Researcher: The target is the decarboxylating precorrin-6Y C5,15-methyltransferase from Bacillota.

Target sequence: MENIIKVVGVGPGGPEYLTAAGAAALEQAEVVVGGRRLLAQFARPEQRSYALTADLEATIDFIRQEYKNNRVVVLVSGDTGLYSFAATLMEKLPKDCLEFIPGISSVQLMFARLKTPWQDAAVISRHGRDDSRLVGIVKAGIMVAILTDAKNNPQALARELLESACPNLPVSVGCNLSYANETIFRGTLRSLAESNQKFENCVVVIGV

Starting minibinder, 70 residues: MKVTEEQKADLRIIEAQLKTGIRAVGRLYDDLMANYDQNDPDVKALVEFLGDADDELFPSLFVVLYMLKR

A model of the two together, with the target as the first chain:
């Protein structure tokens, strides 16, 4: 066993959230694969880079060709275990050639900002809608963190929950966490539903 | 949650549309980076917009791929 492909979670965006282990792997890399913004942020000019594309199989083929002779690092946002390219790598490559170096997810950072323990929180991803499942979790009094899709409309989420007869619970929305333009909204489902604030790149927590 | 075959058919449509968008963003990003003045404010604004688009499209694709396995 010669080379291991190191899949590095780089954290929520701010470079200070890259772990020491991730930084060490990246420093040793000859080839860096990742999204364009991550490559611009983390890859050095002397490293060869390959931008992630919609053709995920082409990216896998590139990695398969390169790791035999080169130290390859694959960068993913946040943590490797949460809705990332790492899952595709595990499907397409032998697990013995992969090492996963965790990063700080935006969910972790959000709960840190709220100073709230989260071992009992549900974490769900909302792409489109599943009101019955989410509504059930909220009505059961279970704190929930929601990763919203690219439309990022926390106001619509709040309205949907209120229309489903959920209580007017506390809600927090963290936007652009770890970046200079980070903001945190704190209110209730009703005040969120009525807000005219623009919410981008958000994590929504209901119950705090 | 188990995903029905009807839902999987819709998810495959969504997957294809996300990939089409990702391809278009990538082509324009690469063209701007290769062929335009990086100090031009209009180029800077477009490159930033396209990076934001990637940041939204790829996580959506990975969620869809996750749902297709359910």
């Amino acid at each position: 066993m010669e080379n291991i492909i190191k899949v590095v979670g780089v954290g929520p965006g701010g470079p200070e959230y890259l772990t020491a282990a991730g930084a060490a792997a990246l420093e040793q890399a000859e080839v860096v694969v990742g999204g364009r913004r991550l490559l611009a942020q983390f890859a050095r000019p002397e490293q060869r880079s390959y931008a992630l594309t919609a053709d995920l199989e082409a990216t896998i083929d590139f990695i398969r060709q390169e790791y035999k002779n080169n130290r390859v690092v694959v960068l993913v946002s946040g943590d490797t275990g949460l809705y990332s390219f790492a899952a595709t790598l595990m499907e397409k490559l032998p697990k013995d050639c992969l090492e996963f170096i965790p990063g700080i997810s935006s969910v972790q950072l959000m709960f840190a900002r709220l100073k709230t323990p989260w071992q009992d929180a549900a974490v769900i991803s909302r792409h489109g809608r599943d009101d019955s499942r989410l509504v059930g979790i909220v009505k059961a009094g279970i704190m929930v963190a929601i990763l919203t899709d690219a439309k990022n409309n926390p106001q619509a989420l709040a309205r949907e929950l209120l229309e489903s007869a959920c209580p007017n619970l506390p809600v927090s929305v963290g936007c652009n966490l770890s970046y200079a333009n980070e903001t945190i909204f704190r209110g209730t489902l009703r005040s969120l539903a009525e807000s005219n604030q623009k919410f981008e790149n958000c994590v929504v927590v209901i119950g705090v | 949650m188990k995903v029905t075959e009807e839902q999987k058919a819709d998810l495959r449509i969504i997957e294809a549309q996300l990939k089409t968008g990702i391809r278009a963003v990538g082509r324009l990003y690469d063209d701007l980076m290769a062929n335009y003045d990086q100090n031009d404010p209009d180029v800077k604004a477009l490159v930033e917009f396209l990076g934001d688009a990637d940041d939204e499209l790829f996580p959506s694709l990975f969620v869809v791929l996750y749902m297709l396995k359910r």

What is the site like?

Modeller: Two binder helices face the target's charged Arg36 and Arg37, a largely hydrophobic patch around Leu52, Leu56, Tyr83 and Phe85, and a polar stretch at Ser125 and His127. All structures and binding effects here are computed, and would need experiments to confirm them.

Researcher: What does G51E do?

Modeller: Binder Gly51, in helix 2, only grazes target Arg37. Predicted affinity holds steady, so the starting design remains the current lead. Glutamate rests against target Arg36 and Arg37, but losses elsewhere, including binder Glu48's backbone hydrogen bond to Arg37, may offset that.

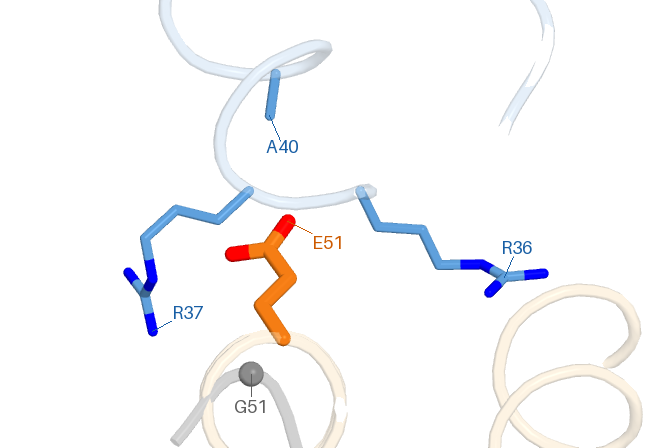
G51E beside target Arg36, Arg37 and Ala40, with the old side chain gray, the new one orange and target residues blue. Each close-up shows one of several predicted models, with close polar atoms joined by dashes; the text follows the consensus of the predictions, so the two can differ.

Researcher: And F58H?

Modeller: Binder Phe58, in helix 2, lies against target Leu52 and Thr53. Predicted affinity falls. The variant cannot be placed reliably, but a smaller, more polar ring probably suits this surface less well.

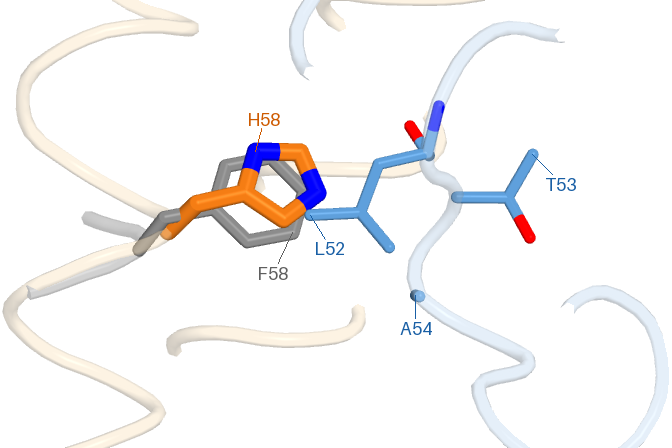
F58H with target Leu52, Thr53 and Ala54.

Researcher: What about K19D, I22V and D55N together?

Modeller: Binder Lys19 and Ile22, in helix 1, touch target Ala54, while Asp55 in helix 2 forms a salt bridge with target Arg37. Predicted affinity falls sharply, and no dependable structure emerges. Neutralizing the aspartate could be costly, though the three effects cannot be separated.

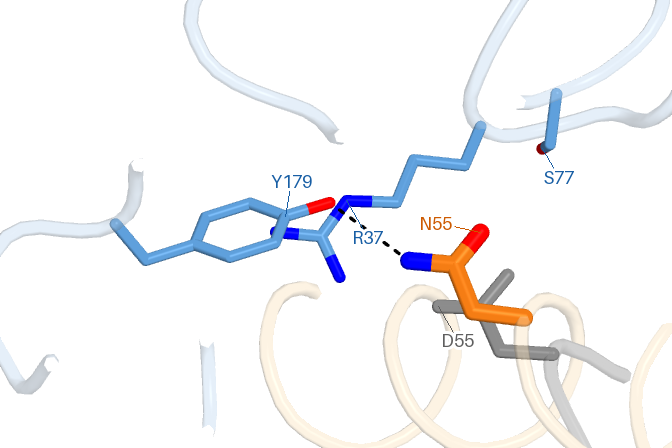
D55N with target Arg37, Ser77 and Tyr179.

Researcher: How does G26S fare?

Modeller: Binder Gly26, in helix 1, brushes target Arg36. Predicted affinity is essentially unchanged, and the current lead stays. Serine hydrogen-bonds to Arg36, perhaps balanced by binder Phe62 losing contact with target Tyr83.

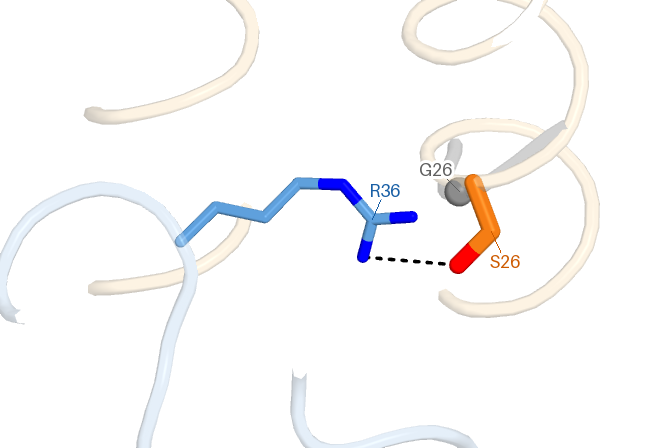
G26S beside target Arg36.

Researcher: What happens with F62T?

Modeller: Binder Phe62, in helix 2, nestles among target Leu52, Leu56, Tyr83, Ser84 and Phe85. There is a large fall in predicted affinity. The new geometry is uncertain, but small, polar threonine would probably leave much of this patch uncovered.

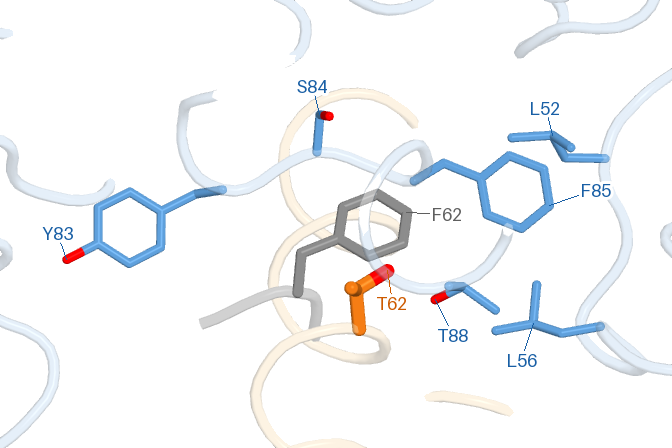
F62T among target Leu52, Leu56, Tyr83 and Phe85.

Researcher: And F62L?

Modeller: This replaces the same ring in the same hydrophobic patch. Predicted affinity falls, though less than with threonine. Without a trustworthy structure, the inference is that leucine keeps the greasy character but lacks the ring's broad surface.

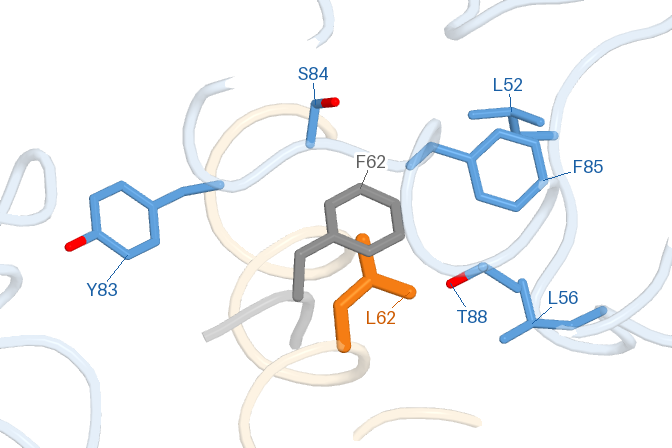
F62L among target Leu52, Leu56, Tyr83 and Phe85.

Researcher: What of I22N with F62W?

Modeller: Binder Ile22 touches target Ala54, and binder Phe62 occupies that patch. Predicted affinity falls, with the binding arrangement unresolved. Tryptophan may be too bulky, or polar asparagine may spoil the Ala54 contact.

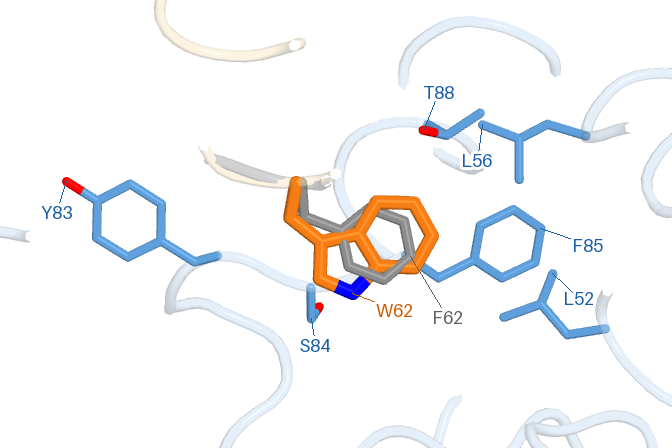
F62W among target Leu52, Leu56, Tyr83 and Phe85.

Researcher: How about I22L, L61K and V63A?

Modeller: Binder Ile22 meets target Ala54. In helix 2, Leu61 skims target Leu56, and Val63 contacts target Tyr83, Ser125 and His127. Predicted affinity falls steeply. No reliable placement is available, but a charge near Leu56 and reduced packing from alanine are plausible contributors.

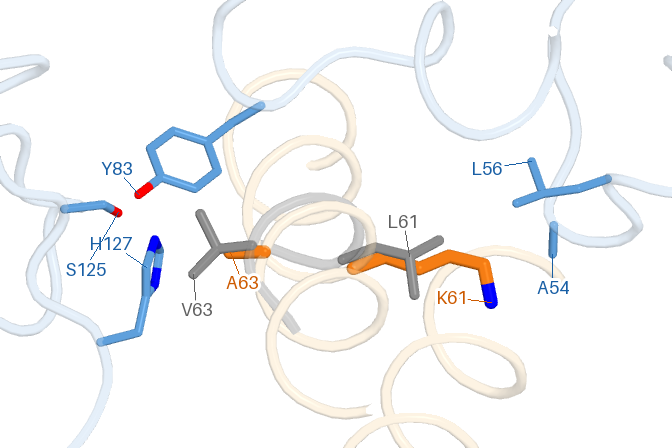
V63A and L61K with target Leu56, Tyr83, Ser125 and His127.

Researcher: And G51L with V63Q?

Modeller: Binder Gly51 hardly reaches target Arg37, while binder Val63 sits against target Tyr83, Ser125 and His127. Predicted affinity rises, making this variant the current lead. Leucine lies along target Arg36 and Arg37 and glutamine against His127, although binder Glu48 loses its backbone hydrogen bond. Covering the arginines' hydrocarbon stems may help, as may a polar group near histidine, but neither mutation is isolated.

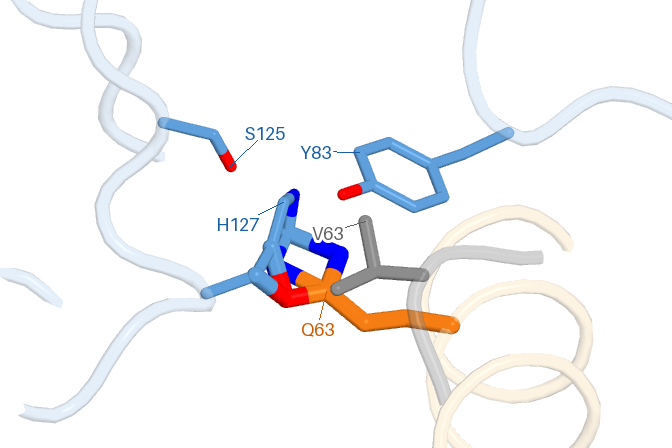
V63Q with target Tyr83, Ser125 and His127.

Researcher: What does F58L do on that background?

Modeller: Binder Phe58 covers target Leu52 and Thr53. The mutation brings a fall in predicted affinity. Leucine keeps only Leu52, and binder Phe62 loses target Tyr83, although binder Met1 gains target Arg129. Taken with F58H, this suggests that both size and hydrophobicity matter here.

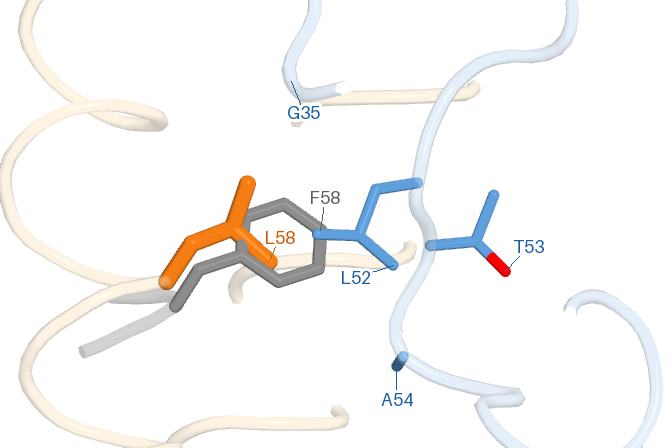
F58L with target Gly35, Leu52, Thr53 and Ala54.

Researcher: What about G26S, L51E and P59S?

Modeller: Binder Gly26 brushes target Arg36, Leu51 contacts both target arginines, and Pro59 in helix 2 grazes target Tyr83. Predicted affinity rises, and all three mutations join the current lead.

Ser26 remains marginal, Glu51 contacts target Arg37, and Ser59 has no stable partner. Binder Asp54 gains packing and a hydrogen bond to the backbone of target Arg36, and binder Asp55 bonds to target Ser77, while binder Glu48 loses a salt bridge to Arg37. Since proline disrupts helices, replacing it may let this one settle better. G26S and glutamate at 51 are each neutral on the starting design, but that does not isolate P59S here.

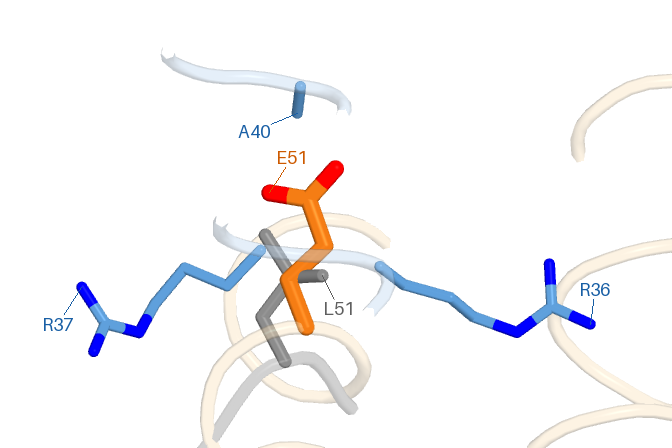
L51E beside target Arg36, Arg37 and Ala40.

Researcher: How do R23E, E51I and L61E fare?

Modeller: Binder Arg23, in helix 1, lightly touches target Ala54, Glu51 contacts target Arg37, and Leu61 skims target Leu56. Predicted affinity falls a long way. Glu23 now rests on Ala54, the other two keep their partners, and binder Ser60 bonds to target Asp149. However, binder Asp54 and Asp55 lose their new hydrogen bonds, and Phe62 loses target Leu56. Added negative charge may disturb how the helices sit.

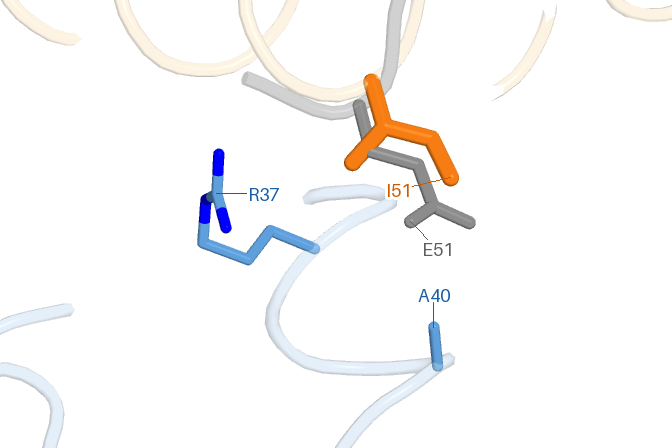
E51I beside target Arg37 and Ala40.

Researcher: And Q7E?

Modeller: Binder Gln7, in helix 1, has no lasting contact with the target. Predicted affinity rises, so the current lead takes on Glu7. The glutamate has no lasting partner either, so contacts do not explain the gain.

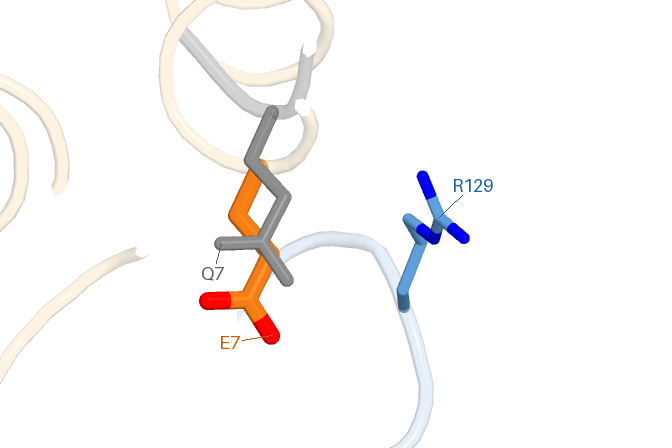
Q7E with target Arg129.

Researcher: What happens with K2G and Q63R?

Modeller: Binder Lys2, in the opening loop, brushes target Arg133. In the current lead, Gln63 contacts target Tyr83, Ser125 and His127, hydrogen-bonding to Ser125. Predicted affinity stays about level, and neither mutation is kept. Gly2 has no steady contact. Arg63 retains the packing, adds target Leu147 and bonds to the backbone of target Thr148 instead of Ser125, possibly an even trade.

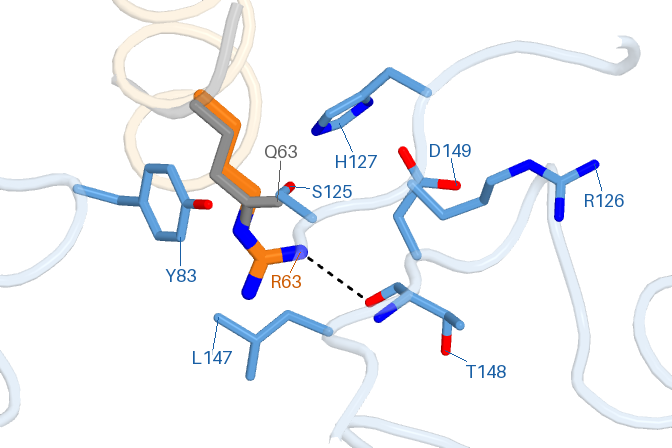
Q63R with target Tyr83, Ser125, His127, Leu147 and Thr148.

Researcher: What about Q63T with L65H?

Modeller: Binder Gln63 has that packing and hydrogen bond, while Leu65 in helix 2 just reaches target Leu56 and Thr88. Predicted affinity falls for this pair. Threonine contacts only target Tyr83, and histidine grazes only Leu56. Lost reach toward target Ser125 and His127 is a likely factor, though L65H may contribute.

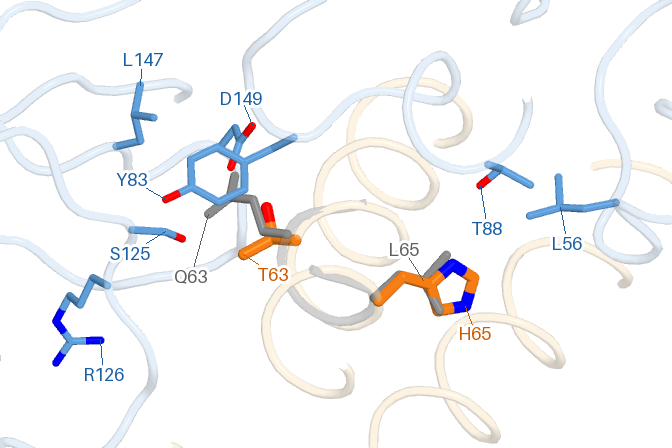
Q63T and L65H with target Leu56, Tyr83, Thr88 and Ser125.

Researcher: And Q63Y alone?

Modeller: Binder Gln63 spans target Tyr83, Ser125 and His127. With tyrosine, predicted affinity falls sharply. Only the Tyr83 contact survives. Binder Asp55 also loses its bond to target Ser77, and binder Met1 and Lys69 lose packing against target Arg133 and Glu91, respectively. Because long, flexible arginine appears tolerated, the ring's rigid shape is a likelier problem than size alone.

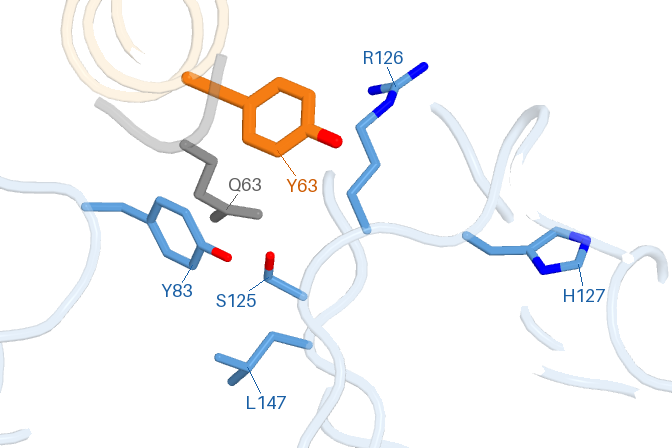
Q63Y with target Tyr83, Ser125 and His127.

Researcher: How does S60Y with Q63N do?

Modeller: Binder Ser60, in helix 2, lightly touches target His127 and Asp149, and Gln63 bonds to target Ser125 amid its packing. The result is a fall in predicted affinity. Tyrosine lies against Asp149 and bonds to the backbone of target Ala150. Asparagine keeps the Ser125 hydrogen bond but packs only against target Tyr83 and His127. The shorter amide may fit less snugly, or tyrosine may carry a cost the contacts do not reveal.

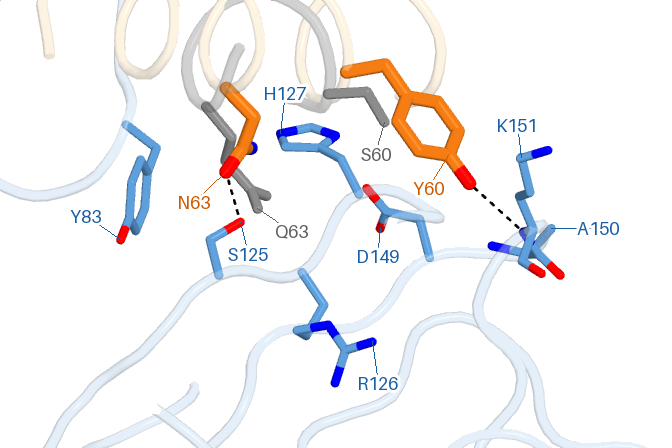
Q63N and S60Y with target Tyr83, Ser125, His127, Asp149 and Ala150.

Researcher: What about L61Y with F62V?

Modeller: Binder Leu61 skims target Leu56, and binder Phe62 fills the hydrophobic patch. Predicted affinity falls heavily. Tyrosine contacts target Ala54 and Leu56 and bonds to Ala54's backbone, but valine retains only target Phe85. Binder Phe58 trades target Thr53 for Leu56 and Phe85, while binder Asp55 and Gln63 lose their bonds to target serines. As with the other replacements at 62, losing phenylalanine's fit is a likely cause.

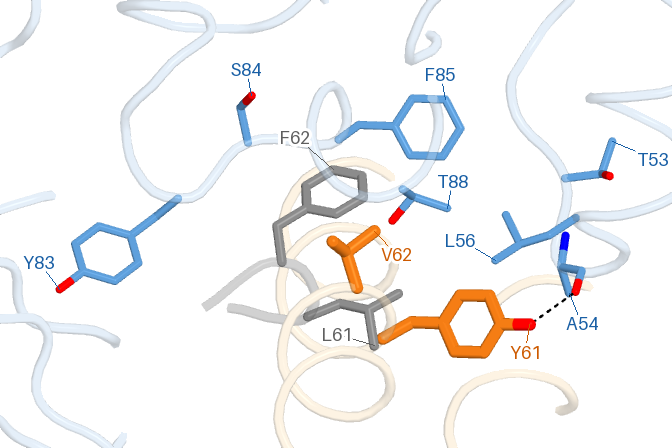
F62V and L61Y with target Ala54, Leu56, Tyr83 and Phe85.

Researcher: Which design comes out best overall?

Modeller: The one carrying Q7E, G26S, G51E, P59S and V63Q. Its predicted affinity is far above the starting design's, and its interface is modelled with confidence.

Final sequence: MKVTEEEKADLRIIEAQLKTGIRAVSRLYDDLMANYDQNDPDVKALVEFLEDADDELFSSLFQVLYMLKR

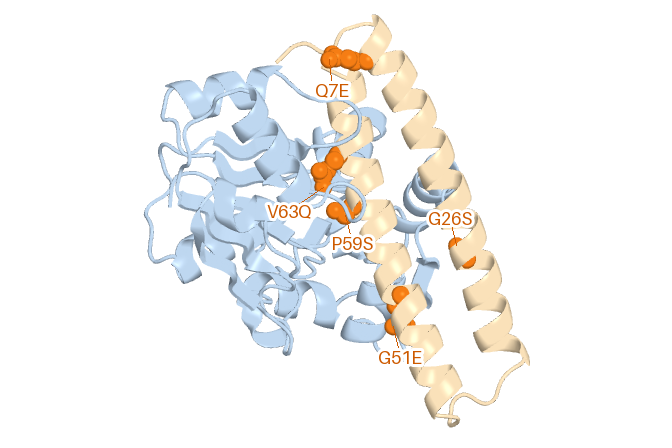
The final complex, with the target pale blue, the binder pale orange and side chains that differ from the start as orange spheres.

Researcher: So what does this target want from a binder?

Modeller: The predictions favor an interface carried mainly by helix 2, with phenylalanine at binder position 62 in the hydrophobic patch and another at 58 over target Leu52 and Thr53. Position 63 seems to suit a long, flexible hydrogen-bonding side chain, such as glutamine reaching target Ser125.

Around target Arg36 and Arg37, the favored design places acidic Asp30, Glu51, Asp54 and Asp55, although the evidence for needing a charge at 51 is weak. Its Lys69 pairs with target Glu91, and its Lys19 and Ile22 cover target Ala54. The predictions also favor glutamate at 7 and, less certainly, removing the proline at 59.

They argue against shrinking either phenylalanine or putting tyrosine at 63 and, from combined mutations only, against a charge at 61. Extra contacts at the edges are not predicted to make up for disturbing the central packing.